# Nanobody substitutions against RNA polymerase subunit Rpo4

The starting design was a 122-residue nanobody that sat against a largely helical, acidic face of DNA-directed RNA polymerase subunit Rpo4 from Candidatus Methanomethylophilaceae archaeon. All structures and binding effects here were predicted by computation, and none was measured.

Target sequence: MSEEKYISLAEIKDLLTAESEKRAENGIEFNAVQKSALMHAQTLAVLDADQTEELVSEVIQLDFFQSKSVPEYVAYRVADCLPKYPEEVRAIFSKERIPLENEDISSIIDIVAKYL

Starting design: QVQLVESGGGVVQAGGSLRLSCAASGSIFKIINMAWYRQAPGNVRRLVAAIFAKNGRTNYEDSVRGRFTISRDNAENTVSLQMNSLKPEDTAIYYCNVIFKSRPGSGLQQSWGQGTQVTVSS

Numbering is sequential along each chain, with no antibody scheme, and residues are the binder's unless marked as the target's.

In CDR1, Lys30 formed salt bridges with target Asp50 and Glu53, Ile32 rested on target Glu53, and Asn33 hydrogen-bonded to target Gln61. In CDR2, Lys54 paired with target Asp50, while Phe52, Arg57 and Asn59 gathered around target Glu58. In CDR3, Ile99 lay across target Ser57, Ile60 and Gln61, Lys101 paired with target Glu53, and Leu108 met target Val56. From the framework, Arg46 bridged to target Asp63 and Leu47 leaned on target Gln61. This design was the initial running best.

## Trial 1

When it came to Leu108 to Phe, predicted binding got worse. Leu108 had nestled against target Val56, where a rigid ring may have fitted less well. The variant could not be placed reliably, so its contacts were unknown.

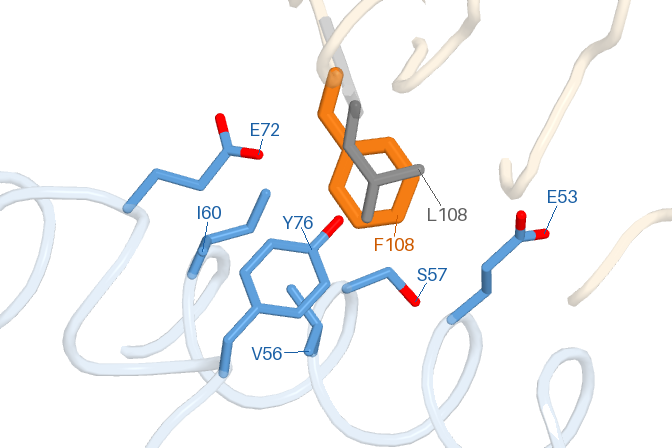
Leu108 to Phe near target Val56 and Tyr76, with the old side chain gray, the new one orange and target residues blue. In every panel, a dashed line is a polar contact in that particular model; some don't hold up in repeat predictions, and the text doesn't count them.

## Trial 2

With Arg57 to His and Leu108 to Tyr in place, the binder was predicted to bind far more loosely. Histidine, short and mostly neutral, probably could not keep arginine's salt bridges to target Glu54 and Glu58. No dependable structure emerged, and the two effects could not be separated.

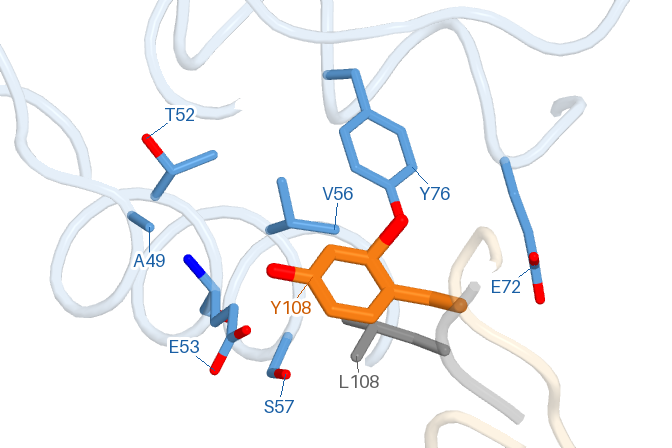
Leu108 to Tyr beside target Glu53, Val56 and Tyr76.

## Trial 3

The complex bearing Arg57 to Glu was predicted to be far looser than with the running best. Its geometry was uncertain, but an acid facing target Glu54 and Glu58 would be expected to turn attraction into repulsion, even with target Lys114 nearby.

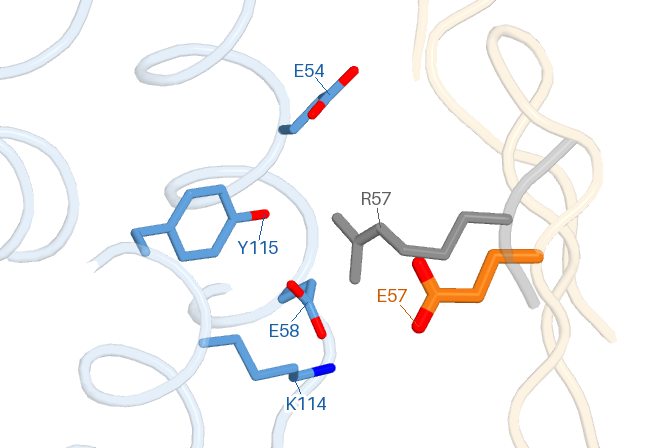
Arg57 to Glu among target Glu54, Glu58 and Lys114.

## Trial 4

Arg57 to Val and Asn59 to Tyr were evaluated together, and the computed call was strongly unfavorable. Both original residues had engaged target Glu58, and Asn59 had also hydrogen-bonded to target Lys114. The pair likely disrupted this polar network, though no reliable model showed how.

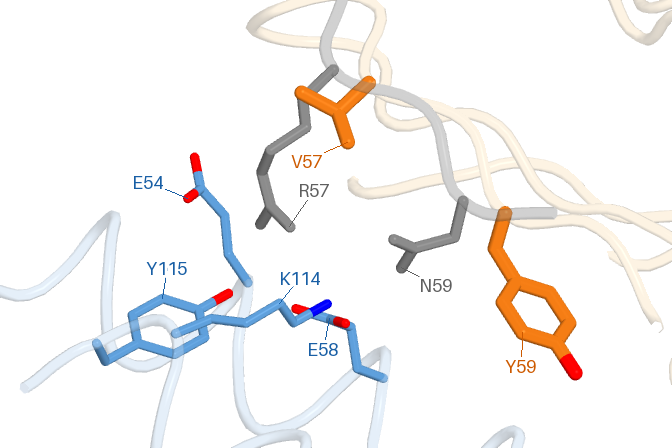
Arg57 to Val and Asn59 to Tyr near target Glu58 and Lys114.

## Trial 5

For Asn33 to Thr with Leu108 to Arg, modelled binding got much worse. Threonine may have been too short to reach target Gln61, and arginine brought charge to a nonpolar contact with target Val56. With the placement unresolved, either could have been responsible.

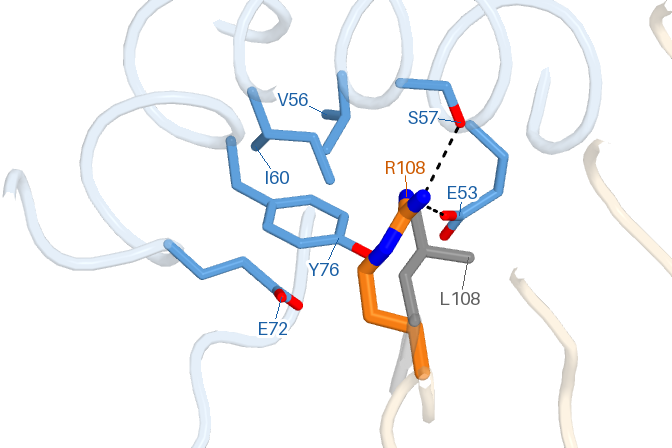
Leu108 to Arg near target Val56 and Glu72.

## Trial 6

Once Asn33 to Trp and Arg57 to Asn were introduced, the binder was expected to hold the target far more weakly. A bulky ring replaced the small amide that had bonded to target Gln61, and the charge facing target Glu54 and Glu58 disappeared. The new contacts could not be established.

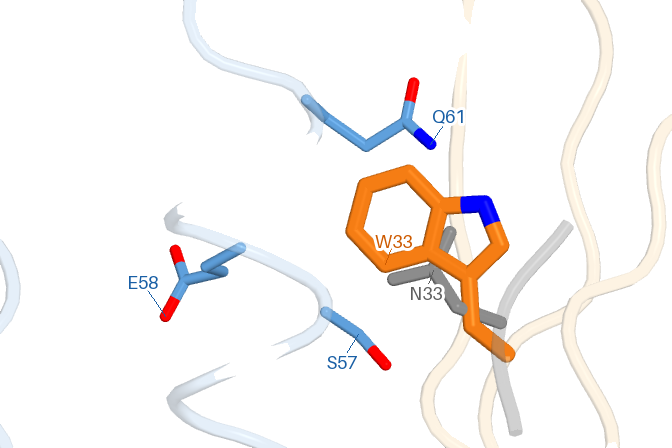
Asn33 to Trp beside target Ser57, Glu58 and Gln61.

## Trial 7

The complex carrying Leu108 to Gly was modelled as much looser than with the running best, and had no trustworthy arrangement. Glycine left no side chain to cover target Val56 and may have made CDR3 floppier. Together with trial 1, this suggested a site suited to a medium-sized aliphatic residue.

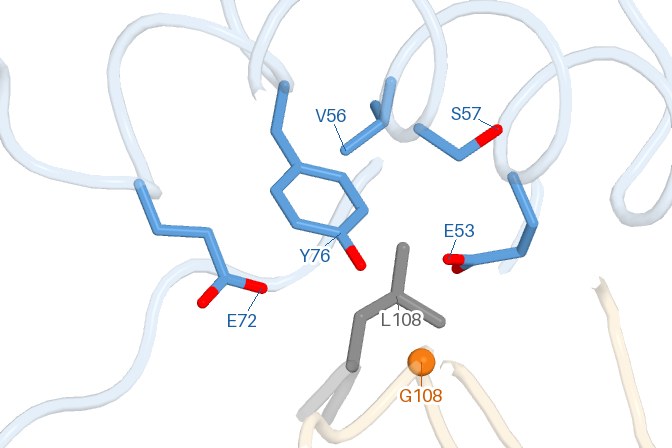
Leu108 to Gly near target Glu53 and Val56.

## Trial 8

Ala50 to Lys and Phe52 to Tyr were assessed together, and the prediction was unfavorable. In CDR2, Ala50 had only grazed target Gln61, while Phe52 had lain over target Glu54 and Glu58. Both replacements added bulk and polarity, but the structure was too uncertain to explain the loss.

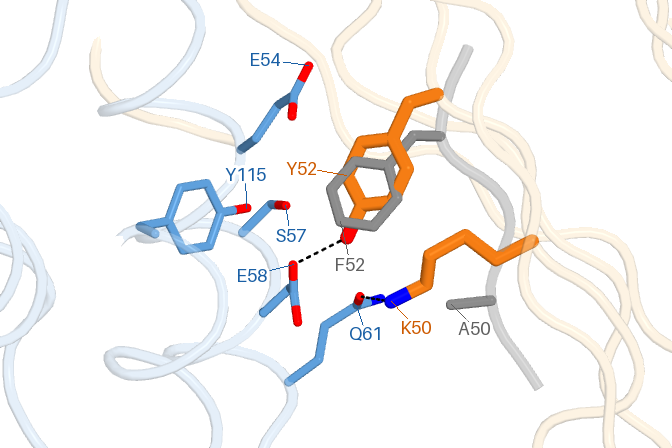
Ala50 to Lys and Phe52 to Tyr near target Glu54, Glu58 and Gln61.

## Trial 9

In the case of Arg57 to Met, predicted binding fell sharply. Methionine kept much of arginine's length but could not form salt bridges with target Glu54 and Glu58. Although its position was unresolved, reach alone appeared insufficient.

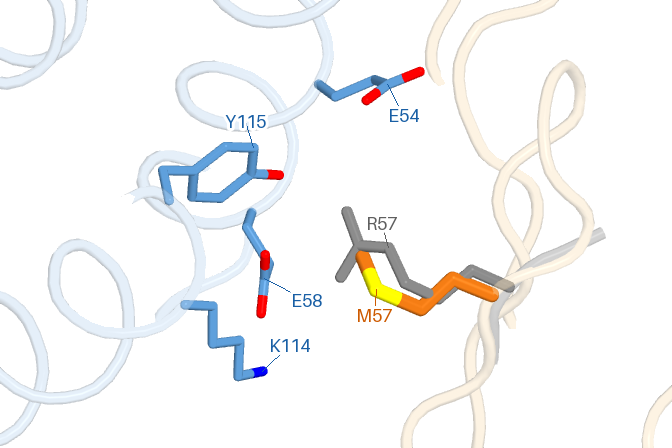
Arg57 to Met among target Glu54, Glu58 and Tyr115.

## Trial 10

With Ile32 to Leu and Lys101 to Thr, the binder was predicted to bind much more loosely. Both original residues had contacted target Glu53, so the pair reshaped one contact and removed a salt bridge at the same spot. No convincing complex emerged, and neither substitution was tested alone.

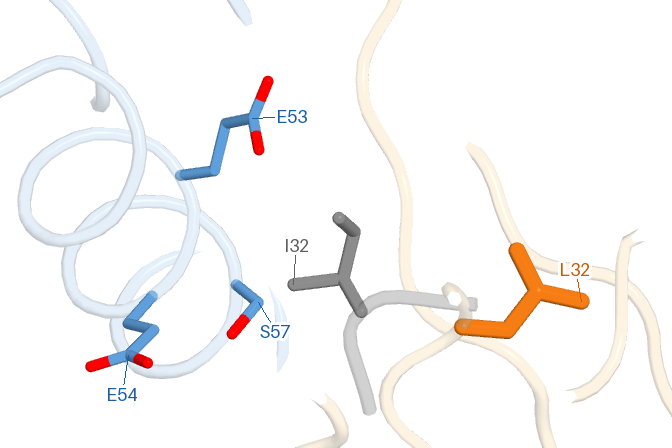
Ile32 to Leu, laid onto the earlier design's pose, near target Glu53 and Glu54.

## Trial 11

The complex with Ala35 to Met and Asn59 to Gly was expected to be far weaker than with the running best. Ala35, in CDR1, had just brushed target Gln61. Methionine may have crowded that spot, while glycine lacked the amide that had bonded to target Glu58 and Lys114. No firm structure supported either explanation.

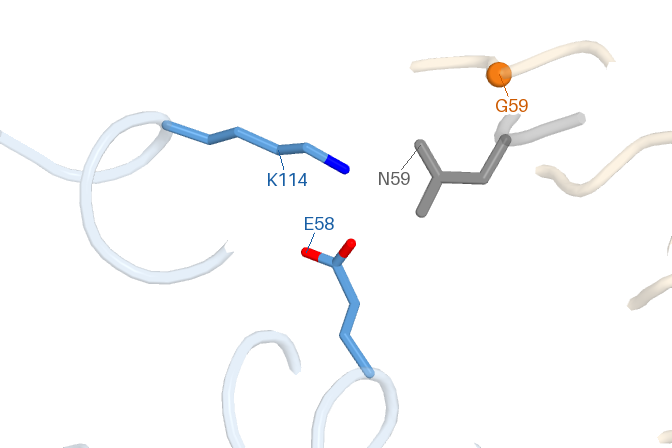
Asn59 to Gly beside target Glu58 and Lys114.

## Trial 12

Asn97 to Arg was evaluated, and the computed call was strongly unfavorable. Asn97, at the base of CDR3, had scarcely reached target Gln61, and the variant had no credible placement. The contacts did not explain so large a loss.

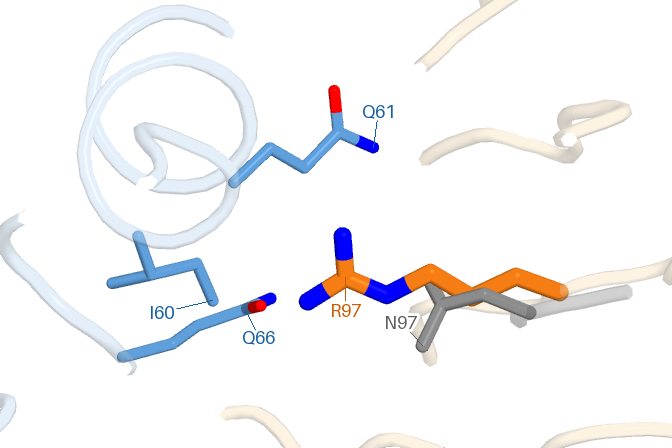
Asn97 to Arg near target Ile60, Gln61 and Gln66.

## Trial 13

When it came to Phe52 to Tyr alone, predicted binding got worse. Tyrosine stayed against target Glu58 and gained a hydrogen bond to target Gln61, but no longer covered target Glu54. Nearby, Asn55 gained a hydrogen bond to target Glu54 and Asn59 lost its bond to target Glu58. The added bonds apparently did not repay what was displaced.

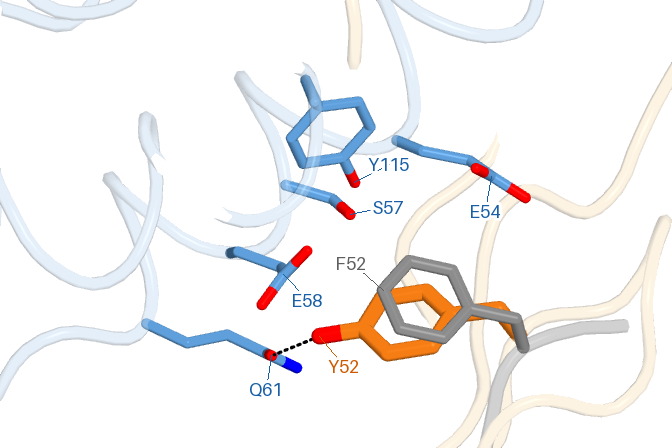
Phe52 to Tyr among target Glu54, Glu58 and Gln61.

## Trial 14

Once Asn33 to Leu and Leu108 to Asn were made, the binder was modelled as binding far more loosely. Leucine could not hydrogen-bond to target Gln61 through its side chain, and asparagine was a polar partner for target Val56. Either mismatch may have mattered, but the bound arrangement remained unclear.

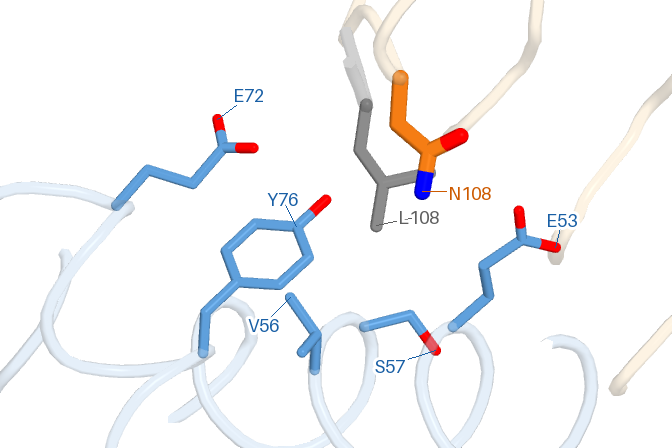
Leu108 to Asn, laid onto the earlier design's pose, near target Val56 and Tyr76.

## Trial 15

The complex bearing Ala35 to Leu was predicted to be much looser than with the running best. Alanine's marginal contact with target Gln61 did not account for this, and leucine's contacts were undetermined. As with methionine in trial 11, there may have been too little room.

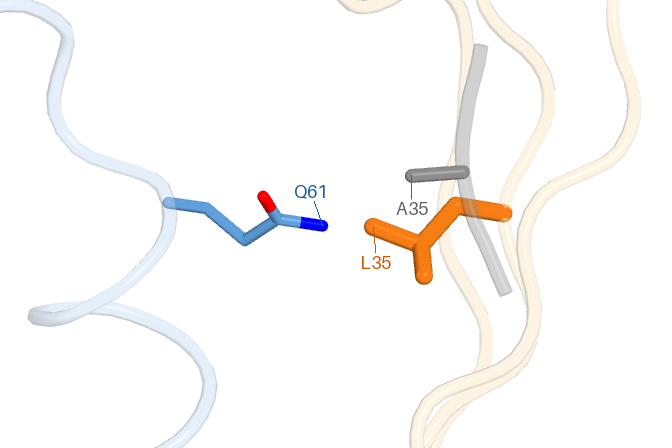
Ala35 to Leu beside target Gln61.

## Trial 16

Arg57 to Tyr was assessed, and the prediction was unfavorable, though less so than for glutamate or methionine. Tyrosine gave up the salt bridges to target Glu54 and Glu58. Its ring or hydroxyl may have partly compensated, but no reliable structure confirmed that. The starting design remained the running best.

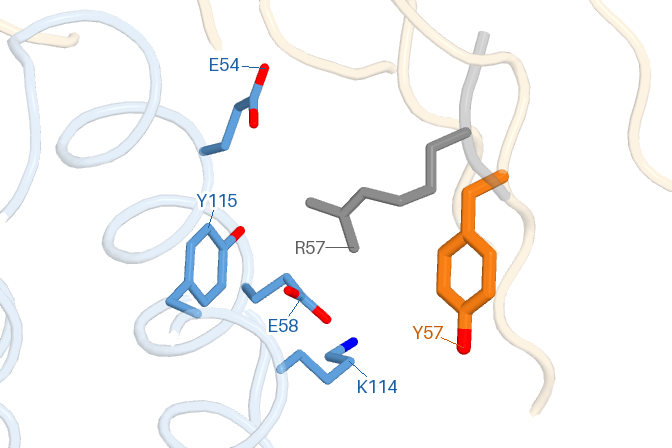
Arg57 to Tyr among target Glu58, Lys114 and Tyr115.

## Trial 17

For Lys54 to Arg with Gly107 to Val, predicted binding got better. Arg54 kept the packing and salt bridge with target Asp50 and added a bridge to target Glu54, plausibly because its broad guanidinium group could span both acids.

In CDR3, Gly107 had skimmed target Tyr76, and valine added faint contacts with target Glu3 and Tyr6. Leu108 also gained a backbone hydrogen bond to target Tyr76. Neither substitution could be credited alone, and both were carried into the new running best.

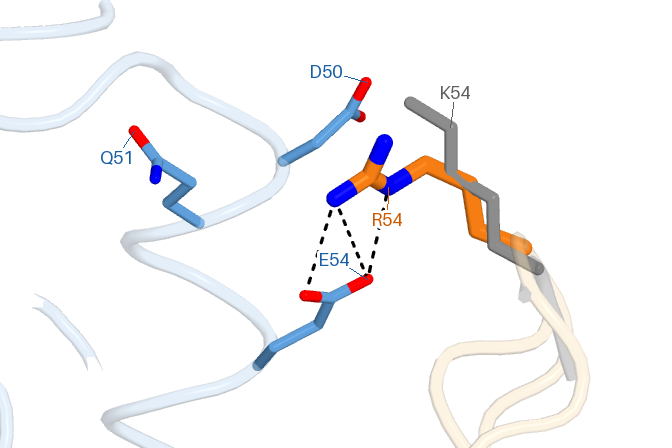
Lys54 to Arg near target Asp50, Gln51 and Glu54.

## Trial 18

Once Phe52 to Ile was introduced, the binder was predicted to bind more tightly. Isoleucine lay against target Glu54 and Glu58, as the ring had. Asn33 gained packing against target Ser57, and Arg57 against target Lys114 and Tyr115, while Leu108 lost its contact with target Ser57 and its backbone bond to target Tyr76. The smaller side chain may have let its neighbors settle closer. This variant became the running best.

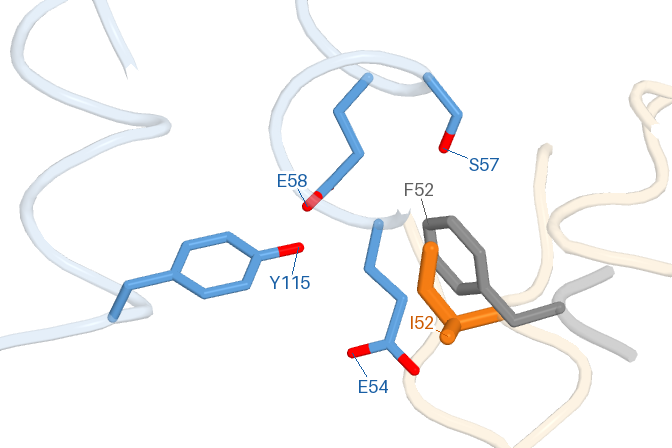
Phe52 to Ile among target Glu54, Ser57 and Glu58.

## Trial 19

The complex bearing Ile52 to Arg and Arg54 to Lys was predicted to be looser than with the running best. The binder sat differently. Arg52 formed a salt bridge with target Glu54 in place of isoleucine's packing, while Lys54 only grazed target Asp50, having lost the bridges to target Asp50 and Glu54. The exchange seemed a poor trade, and neither substitution was kept.

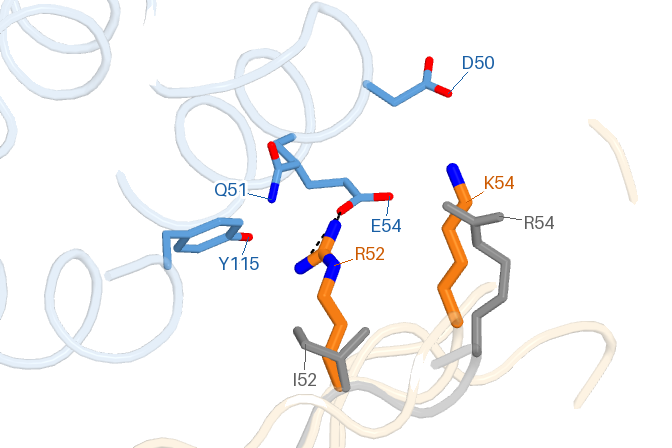
Ile52 to Arg and Arg54 to Lys near target Asp50 and Glu54, with the old binder laid onto the new pose.

## The best design and what the target favored

The best design came from trial 18 and carried Phe52 to Ile, Lys54 to Arg and Gly107 to Val. Its predicted binding was far better than at the start, and its interface was modelled with confidence.

Final design: QVQLVESGGGVVQAGGSLRLSCAASGSIFKIINMAWYRQAPGNVRRLVAAIIARNGRTNYEDSVRGRFTISRDNAENTVSLQMNSLKPEDTAIYYCNVIFKSRPGSVLQQSWGQGTQVTVSS

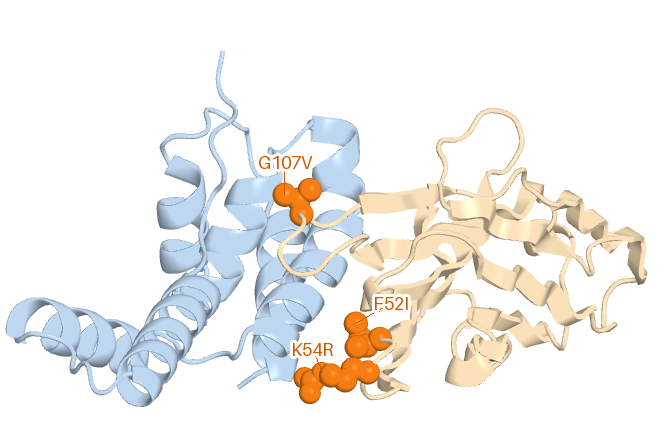
The whole final complex, with the target pale blue, the binder pale orange and side chains that differ from the start as orange spheres.

The predictions favored long, positive side chains facing the target's acids. In the final model, Lys30 paired with target Asp50 and Glu53, Arg46 with target Asp63, Arg54 with target Asp50 and Glu54, Arg57 with target Glu58, and Lys101 with target Glu53. The evidence was strongest for Arg57, where every replacement tried weakened predicted binding.

Among those charges, the models favored aliphatic packing, with Ile52 over target Glu54 and Glu58 and Leu108 on target Val56. Ile32, Leu47 and Ile99 also supplied packing, and Val107 ended up against target Lys5, although none of these was tested alone. The small amide of Asn33 provided hydrogen bonds to target Ser57 and Gln61.

The predictions argued against enlarging Ala35, putting tyrosine at position 52, or trading Leu108 for a ring or glycine. Extra positive charge was no general remedy, as arginine at position 97 showed. What they favored was charge placed within reach of particular target acids, with medium-sized nonpolar side chains in between.